# Side-chain changes in a minibinder against a putative pre-16S rRNA nuclease

The target is a putative pre-16S rRNA nuclease from Candidatus Marinimicrobia.

Target sequence: MDGRILAIDPGGRRVGLALTDPLRIIASPFKTLLINNEDDALKQILQVIVDQEVVEIVVGLPINNRREDSAQTTRVRAFIEKLKSVVTQPVHIIDESYSSVEAERMLHAMGKKVGDDKGALDRLAATVILEQFLAESRR

Starting binder sequence: SVEAKLRAAKKMLRYIIITIVLAKAAVRINVGPDTEEGKAQLLALAEQRRREIDRARDKIEELERQQ

In silico complex, binder last:
Amino acid sequence: MDGRILAIDPGGRRVGLALTDPLRIIASPFKTLLINNEDDALKQILQVIVDQEVVEIVVGLPINNRREDSAQTTRVRAFIEKLKSVVTQPVHIIDESYSSVEAERMLHAMGKKVGDDKGALDRLAATVILEQFLAESRR
Amino acid sequence: SVEAKLRAAKKMLRYIIITIVLAKAAVRINVGPDTEEGKAQLLALAEQRRREIDRARDKIEELERQQ
């Protein structure tokens, strides 16, 4: 039994989450967290980890097309380091820099179709992170 | 260059992954993820795309060996 993987799309006020089933066959959009600050984000993520019995964590890292850290990239890196300091699970990073404009537009359009709130796109983005991790892990 | 080919291969893998996520989202909207039909369609999508993912991953591994 492999155990659930949690994918995190870190954002400002909203954090998108996706989960696998315990056998890692299907990655699904799970939840959007509404965040007051970084400590609040960590508390809510820790609760999800416990409640869902998460055994591995994946975080998306936004890098621009020029492969340079932006202010957002720097904040996400700091978040990842703090997350690593408070969890026992392995924390993996998915580089998000390889998206095309067309693919991002398609994702945004689907977010509007699936969501009855603003958080649907965040959950889909987390699902992409999770599917990419599964694909790169080869099974 | 090898670097340019590697970047293109990684973009293709991500494009394939996004299209899979979109197809599954459409199943969840139209059929429901918890119905027997929905479960079967989600599984079939995963199986249908596995060959494309494997080819894309193999290409990336080949290019990484050349660096």

All structures and binding outcomes here are computed predictions, not experimental measurements.

## 1. R14N+A44F

Predicted affinity rises with R14N+A44F, and this design becomes the incumbent. In the binder's first helix, R14 forms salt bridges with target E96 and E104 and hydrogen bonds with S99 and Q132. The smaller, neutral N14 gives these up but still lies against the target's Y98–S99 loop, while binder I18 gains contact with target L107. Position 44, in the second helix, makes no lasting target contact as either residue. A shorter side chain at 14 may let the helix seat better, but the two changes cannot be credited separately.

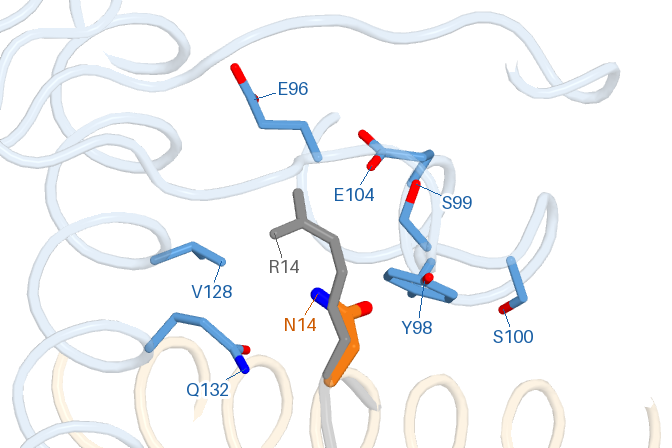
R14N, with the old side chain in gray, the new one in orange and target residues, including E96, Y98, S99, E104 and Q132, in blue. Each close-up shows one of several predicted models, with close polar atoms joined by dashes; the text goes by what most predictions agree on, which may be fewer bonds.

## 2. I29E

I29E leaves predicted affinity essentially level, and the incumbent stands. I29, in the first helix, rests on target K113 and V114, whereas the glutamate keeps only V114. This contact apparently does not require a hydrophobic residue.

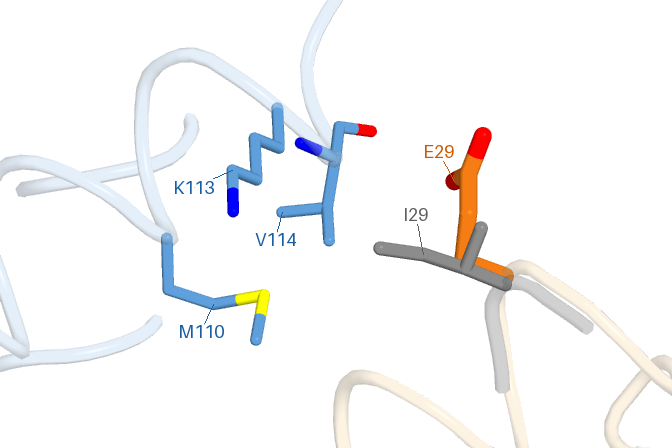
I29E beside target M110, K113 and V114.

## 3. I29K+L42K

I29K+L42K is predicted to weaken binding sharply and is discarded. K29 still reaches target K113 and V114, but binder R28 loses part of its hold on target A27 and S28. In the second helix, L42 only grazes target I26, and K42 has no persistent contact. A positive charge beside target K113 could be unfavorable, although the second lysine may also contribute.

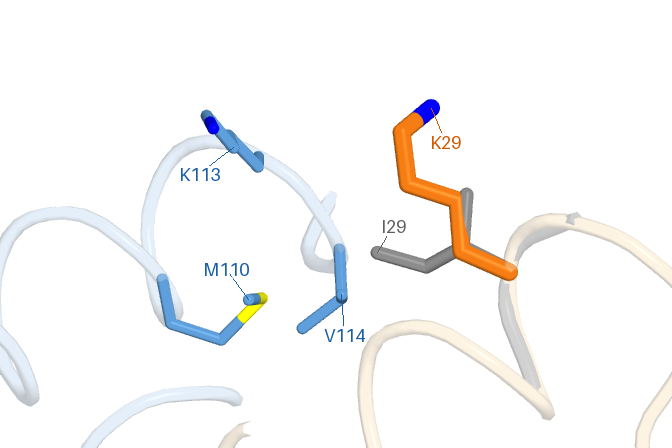
I29K beside target M110, K113 and V114.

## 4. R28Q+E61S

R28Q+E61S comes out behind the incumbent in the prediction. From the first helix, R28 hydrogen bonds to target S28 and the backbone of A27, and lies along S28 and P29. The shorter glutamine keeps none of this. E61, in the second helix, merely brushes target R139, and serine loses even that. The lost arginine contacts are the likelier cause.

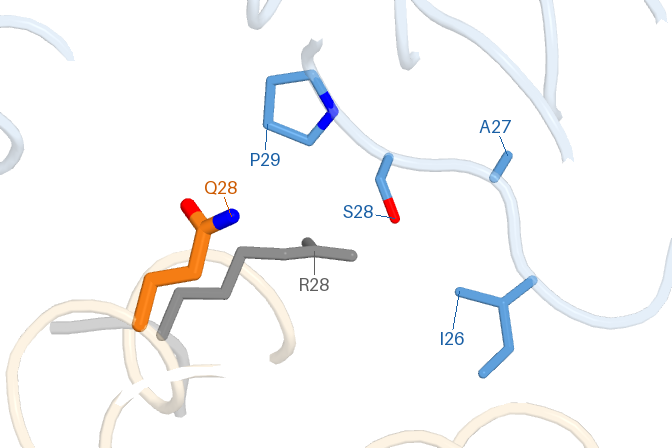
R28Q next to target I26, A27, S28 and P29.

## 5. I18R+D54W

The design with I18R+D54W is inferior by the score. I18, in the first helix, fits against a hydrophobic patch of target A103, L107 and V128. Arginine loses L107 and brings a charge to this nonpolar surface. In the second helix, W54 rests on target R138, where D54 only skims R139, and binder R49 gains a salt bridge to target E131. These gains plausibly fail to offset a poorer fit at 18.

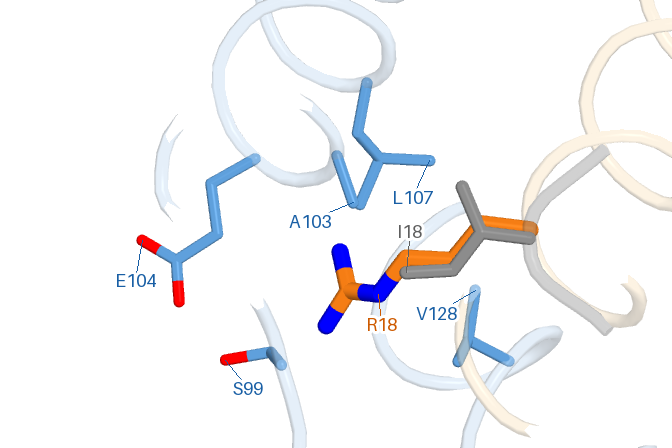
I18R among target A103, E104, L107 and V128.

## 6. K10Y+N14S

Predicted affinity falls steeply with K10Y+N14S, both in the first helix. Y10 lies against target Y98 as the lysine does, but S14 hardly reaches Y98 and S99. Binder K11 also loses Y98, I18 loses target L107, and R28 loses its bond to the target backbone. Serine may be too small to support the helix against the loop, though the tyrosine could share responsibility.

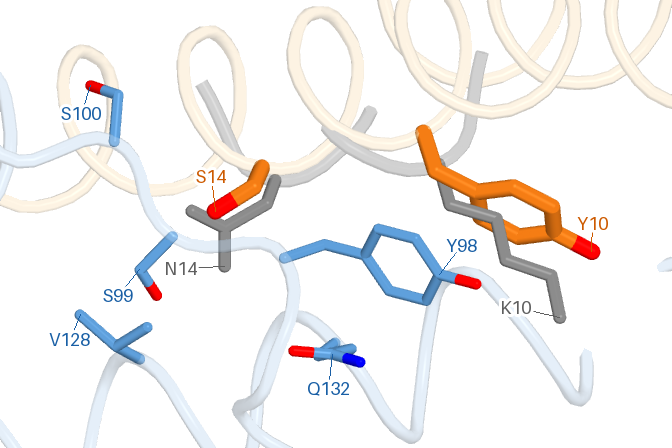
N14S and K10Y near target Y98, S99, S100 and Q132.

## 7. R28N

R28N alone is predicted to weaken binding. Like glutamine, asparagine makes no stable contact with the target's A27–P29 strand. New hydrogen bonds from binder K24 to the target A27 backbone and from binder N14 to target Q132 do not compensate. This step isolates position 28 and suggests that the reach and hydrogen-bond donors of arginine matter there.

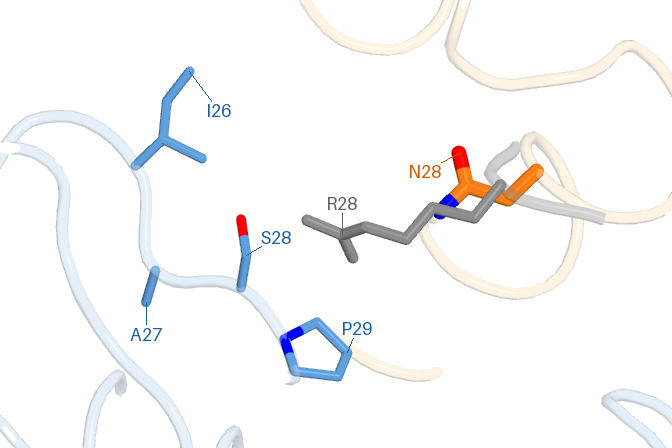
R28N next to target I26, A27, S28 and P29.

## 8. I18L

With I18L, predicted affinity falls. Leucine keeps target A103 and L107 but loses V128, while binder N14 slips off target S99 and binder R28 loses its bond to the A27 backbone. The two isomers are similarly hydrophobic, so shape is the probable explanation: β-branched isoleucine spans all three residues of the patch, which neither leucine nor arginine does.

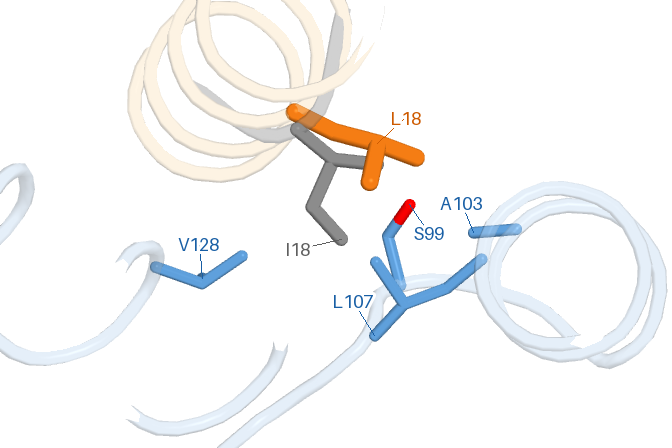
I18L among target S99, A103, L107 and V128.

## 9. R57K

R57K scores about even with the incumbent and is not adopted. In the incumbent's second helix, R57 hydrogen bonds to the backbone of target A135 and R138 and rests on A135, E136 and R139, close to the like charge of R139. Lysine retains only the bond and contact with A135. The extra contacts of arginine seem to bring little net benefit, perhaps because repulsion offsets them.

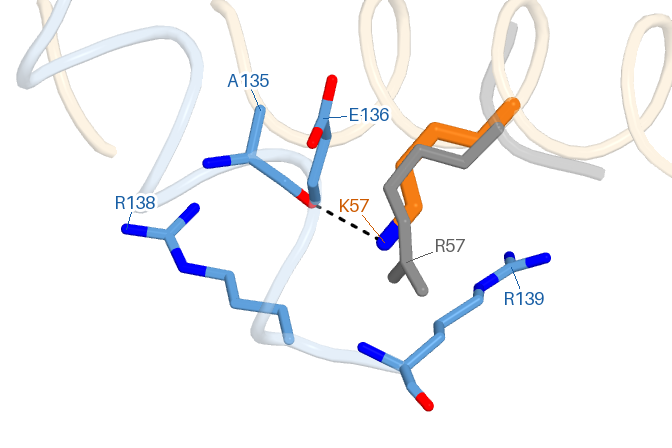
R57K near target A135, E136, R138 and R139.

## 10. R28Y+I29E

In the prediction, R28Y+I29E comes out behind. Y28 keeps a hydrogen bond to target S28 and contact with P29 but loses the bond to the A27 backbone. E29 again touches only target V114. Because I29E alone makes little difference, the tyrosine is the probable cause, and an aromatic ring appears to be an incomplete substitute for arginine on this strand.

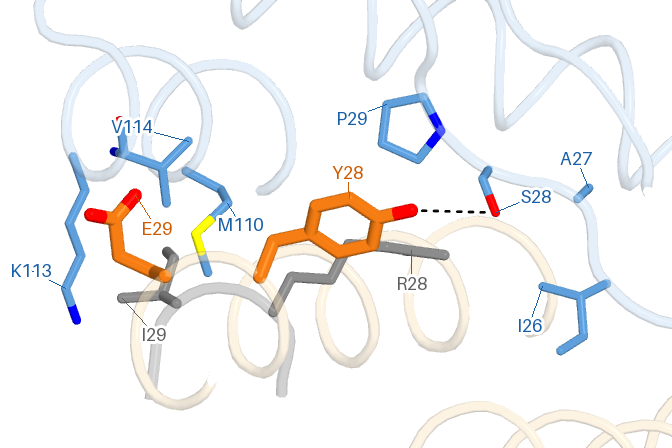
R28Y and I29E with target A27, S28, P29, K113 and V114.

## 11. N14G+R50D

N14G+R50D is far inferior by the score. In the second helix, D50 turns a like-charge approach to target R138 into a salt bridge, which should be favorable. G14, however, keeps only a faint contact with target Y98, and binder I18 loses target L107. Glycine also tends to destabilize helices. The result parallels the serine variant and points toward position 14, without isolating it.

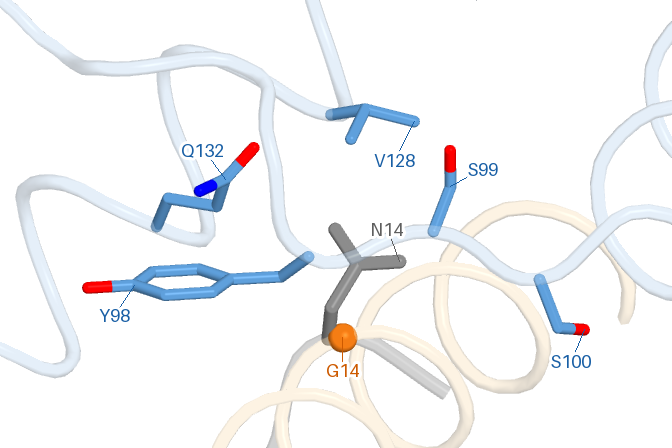
N14G near target Y98, S99, S100 and Q132.

## 12. L13T+D54Q

Predicted binding is about the same with L13T+D54Q, so the incumbent stays. L13, in the first helix, only skirts target Q132 and A135, and threonine makes no regular contact. Position 54 trades a marginal contact with target R139 for one with R138. Elsewhere, binder R49 gains a salt bridge to target E131 while binder R28 loses its backbone bond. Both changed positions appear peripheral in this design.

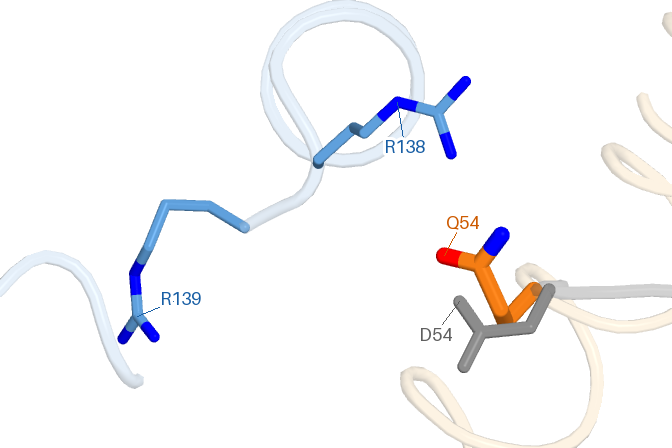
D54Q beside target R138 and R139.

## 13. N14T+R57E

N14T+R57E is predicted to weaken binding. T14 touches target Y98 and S99 as asparagine does. E57 lies on target A135 and R138 without the arginine's backbone hydrogen bonds, while binder D58 and E61 gain salt bridges to R138. The contacts do not clearly explain the loss, but added charge pairing evidently does not ensure a better prediction.

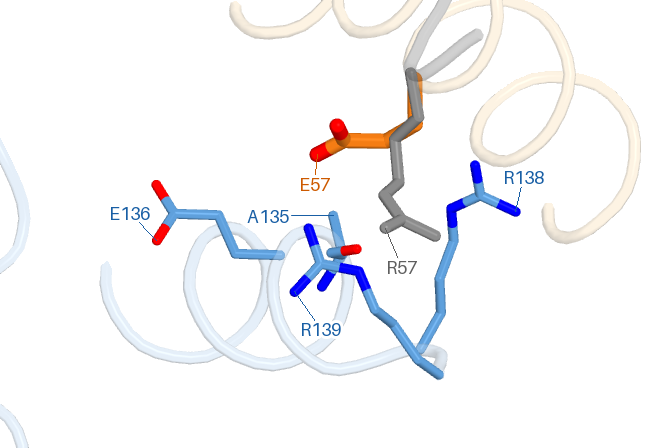
R57E near target A135, E136, R138 and R139.

## 14. R57F

R57F comes out ahead in the prediction and becomes the incumbent. Phenylalanine gives up the backbone hydrogen bonds but still covers target A135, E136 and R139. Binder D54 gains a salt bridge to R139, while binder I53 loses target A135. The ring probably succeeds by preserving broad contact without placing a positive charge beside R139, a combination that neither lysine nor glutamate offers.

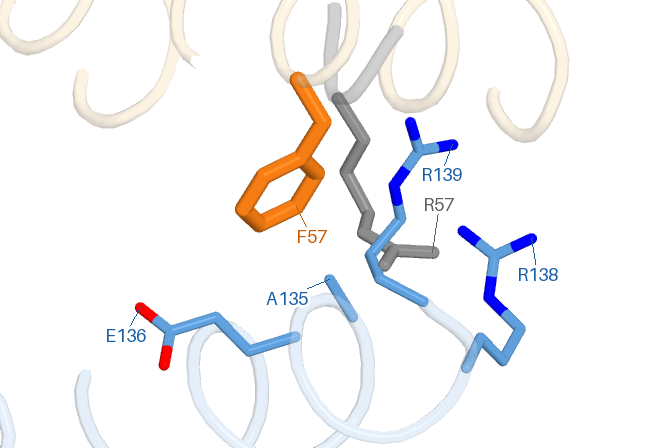
R57F near target A135, E136, R138 and R139.

## 15. R28Y+F57I

Predicted affinity falls substantially with R28Y+F57I, and the incumbent is kept. This time Y28 has no sustained target contact. I57 keeps target A135 and R139 but loses E136, and binder R50 loses contact with target R138. Both helices give up contacts, which may account for the size of the drop, though the share of each change is unknown.

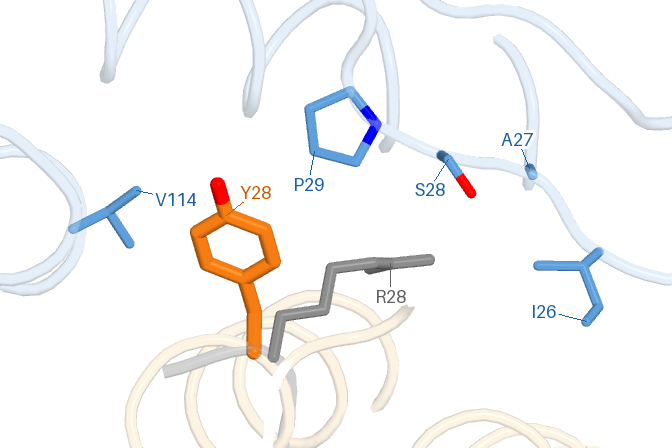
R28Y next to target I26, A27, S28 and P29.

## 16. I20H+K24M

I20H+K24M is predicted to strengthen binding, and both first-helix changes pass into the incumbent. I20 has no consistent target contact, whereas H20 rests against target E131 and hydrogen bonds to it. M24 gives up the lysine's salt bridge to E131 and meets the nonpolar target I26 instead. Binder V21 loses E131, and binder D54 loses its bridge to target R139. The changes may be complementary, with histidine taking over the glutamate while methionine adds hydrophobic contact, but neither is tested alone.

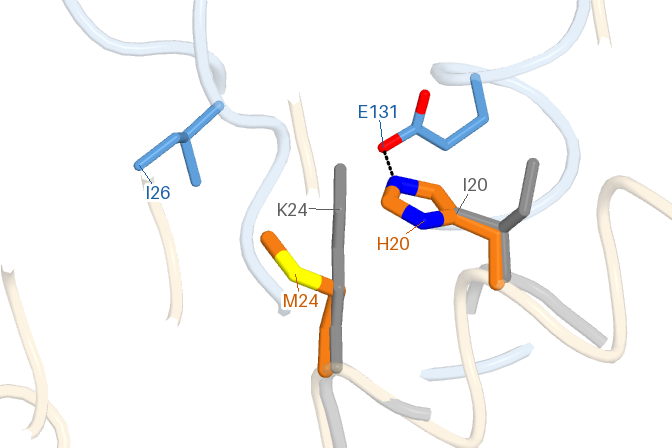
K24M and I20H with target I26 and E131.

## 17. K10V+V21Y

With K10V+V21Y, the design comes out far behind in the prediction and is rejected. In the incumbent's first helix, K10 lies on target Y98 and V21 sits against target T127 and V128. Neither replacement holds a target contact, and the binder adopts a different pose. Tyrosine is plausibly too bulky for the space that valine fills, although the shorter side chain at 10 may contribute.

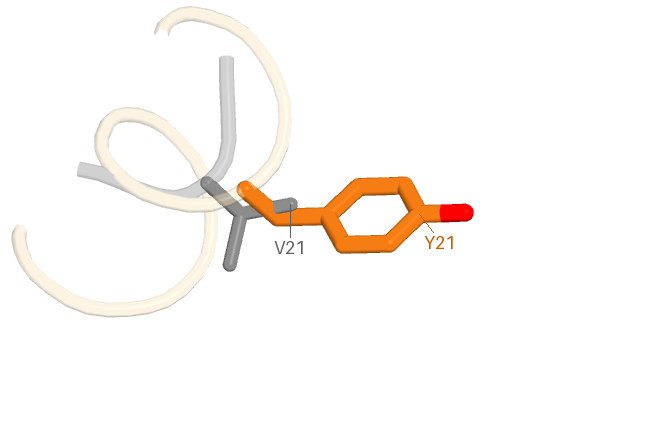
V21Y, with the old binder laid onto the new pose and no target residue near enough to draw.

## Final design

The best design is the incumbent from step 16, carrying R14N+I20H+K24M+A44F+R57F. It is far superior to the starting binder by the score, and its interface is predicted with confidence.

Final binder sequence: SVEAKLRAAKKMLNYIIITHVLAMAAVRINVGPDTEEGKAQLLFLAEQRRREIDRAFDKIEELERQQ

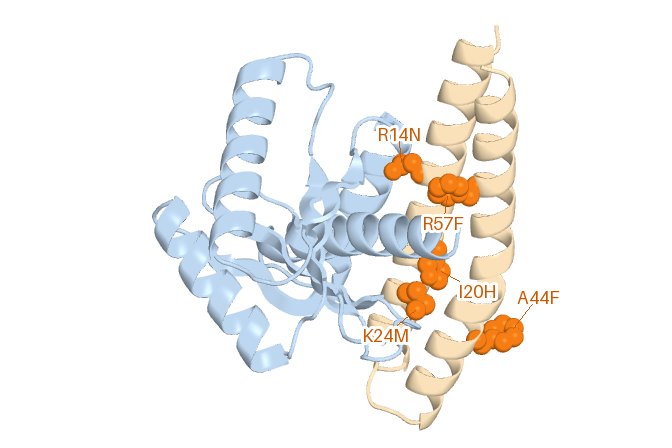
The whole final complex, with the target in pale blue, the binder in pale orange and side chains that differ from the start as orange spheres.

## What the predictions favor

The predictions favor a first helix that presents closely fitting nonpolar side chains to the target's helices. Binder I18 spans target A103, L107 and V128, and even leucine does less well there. Binder V21 fits against target T127 and V128 and is probably best kept small. Binder I17, L22 and A25 extend this surface across target V128, M106, L107 and M110, but no step varies them.

Around that core, binder position 28 favors arginine against the target's A27–P29 strand, and every design that replaces it falls behind. At the target's Y98–S99 loop, the best designs have asparagine at binder position 14, with K10 and K11 also resting on Y98. Binder H20 and M24 are favored as a pair, giving target E131 a hydrogen-bond partner and target I26 a hydrophobic one. On the second helix, position 57 favors phenylalanine over target A135, E136 and R139, while nearby D54, D58 and E61 pair with target R138 and R139.

The predictions argue against shortening R28 or altering I18. On the less direct evidence of paired changes, they also disfavor serine or glycine at binder position 14, a bulky ring at 21 and lysine at 29. Throughout, side-chain fit appears to count for more than additional salt bridges.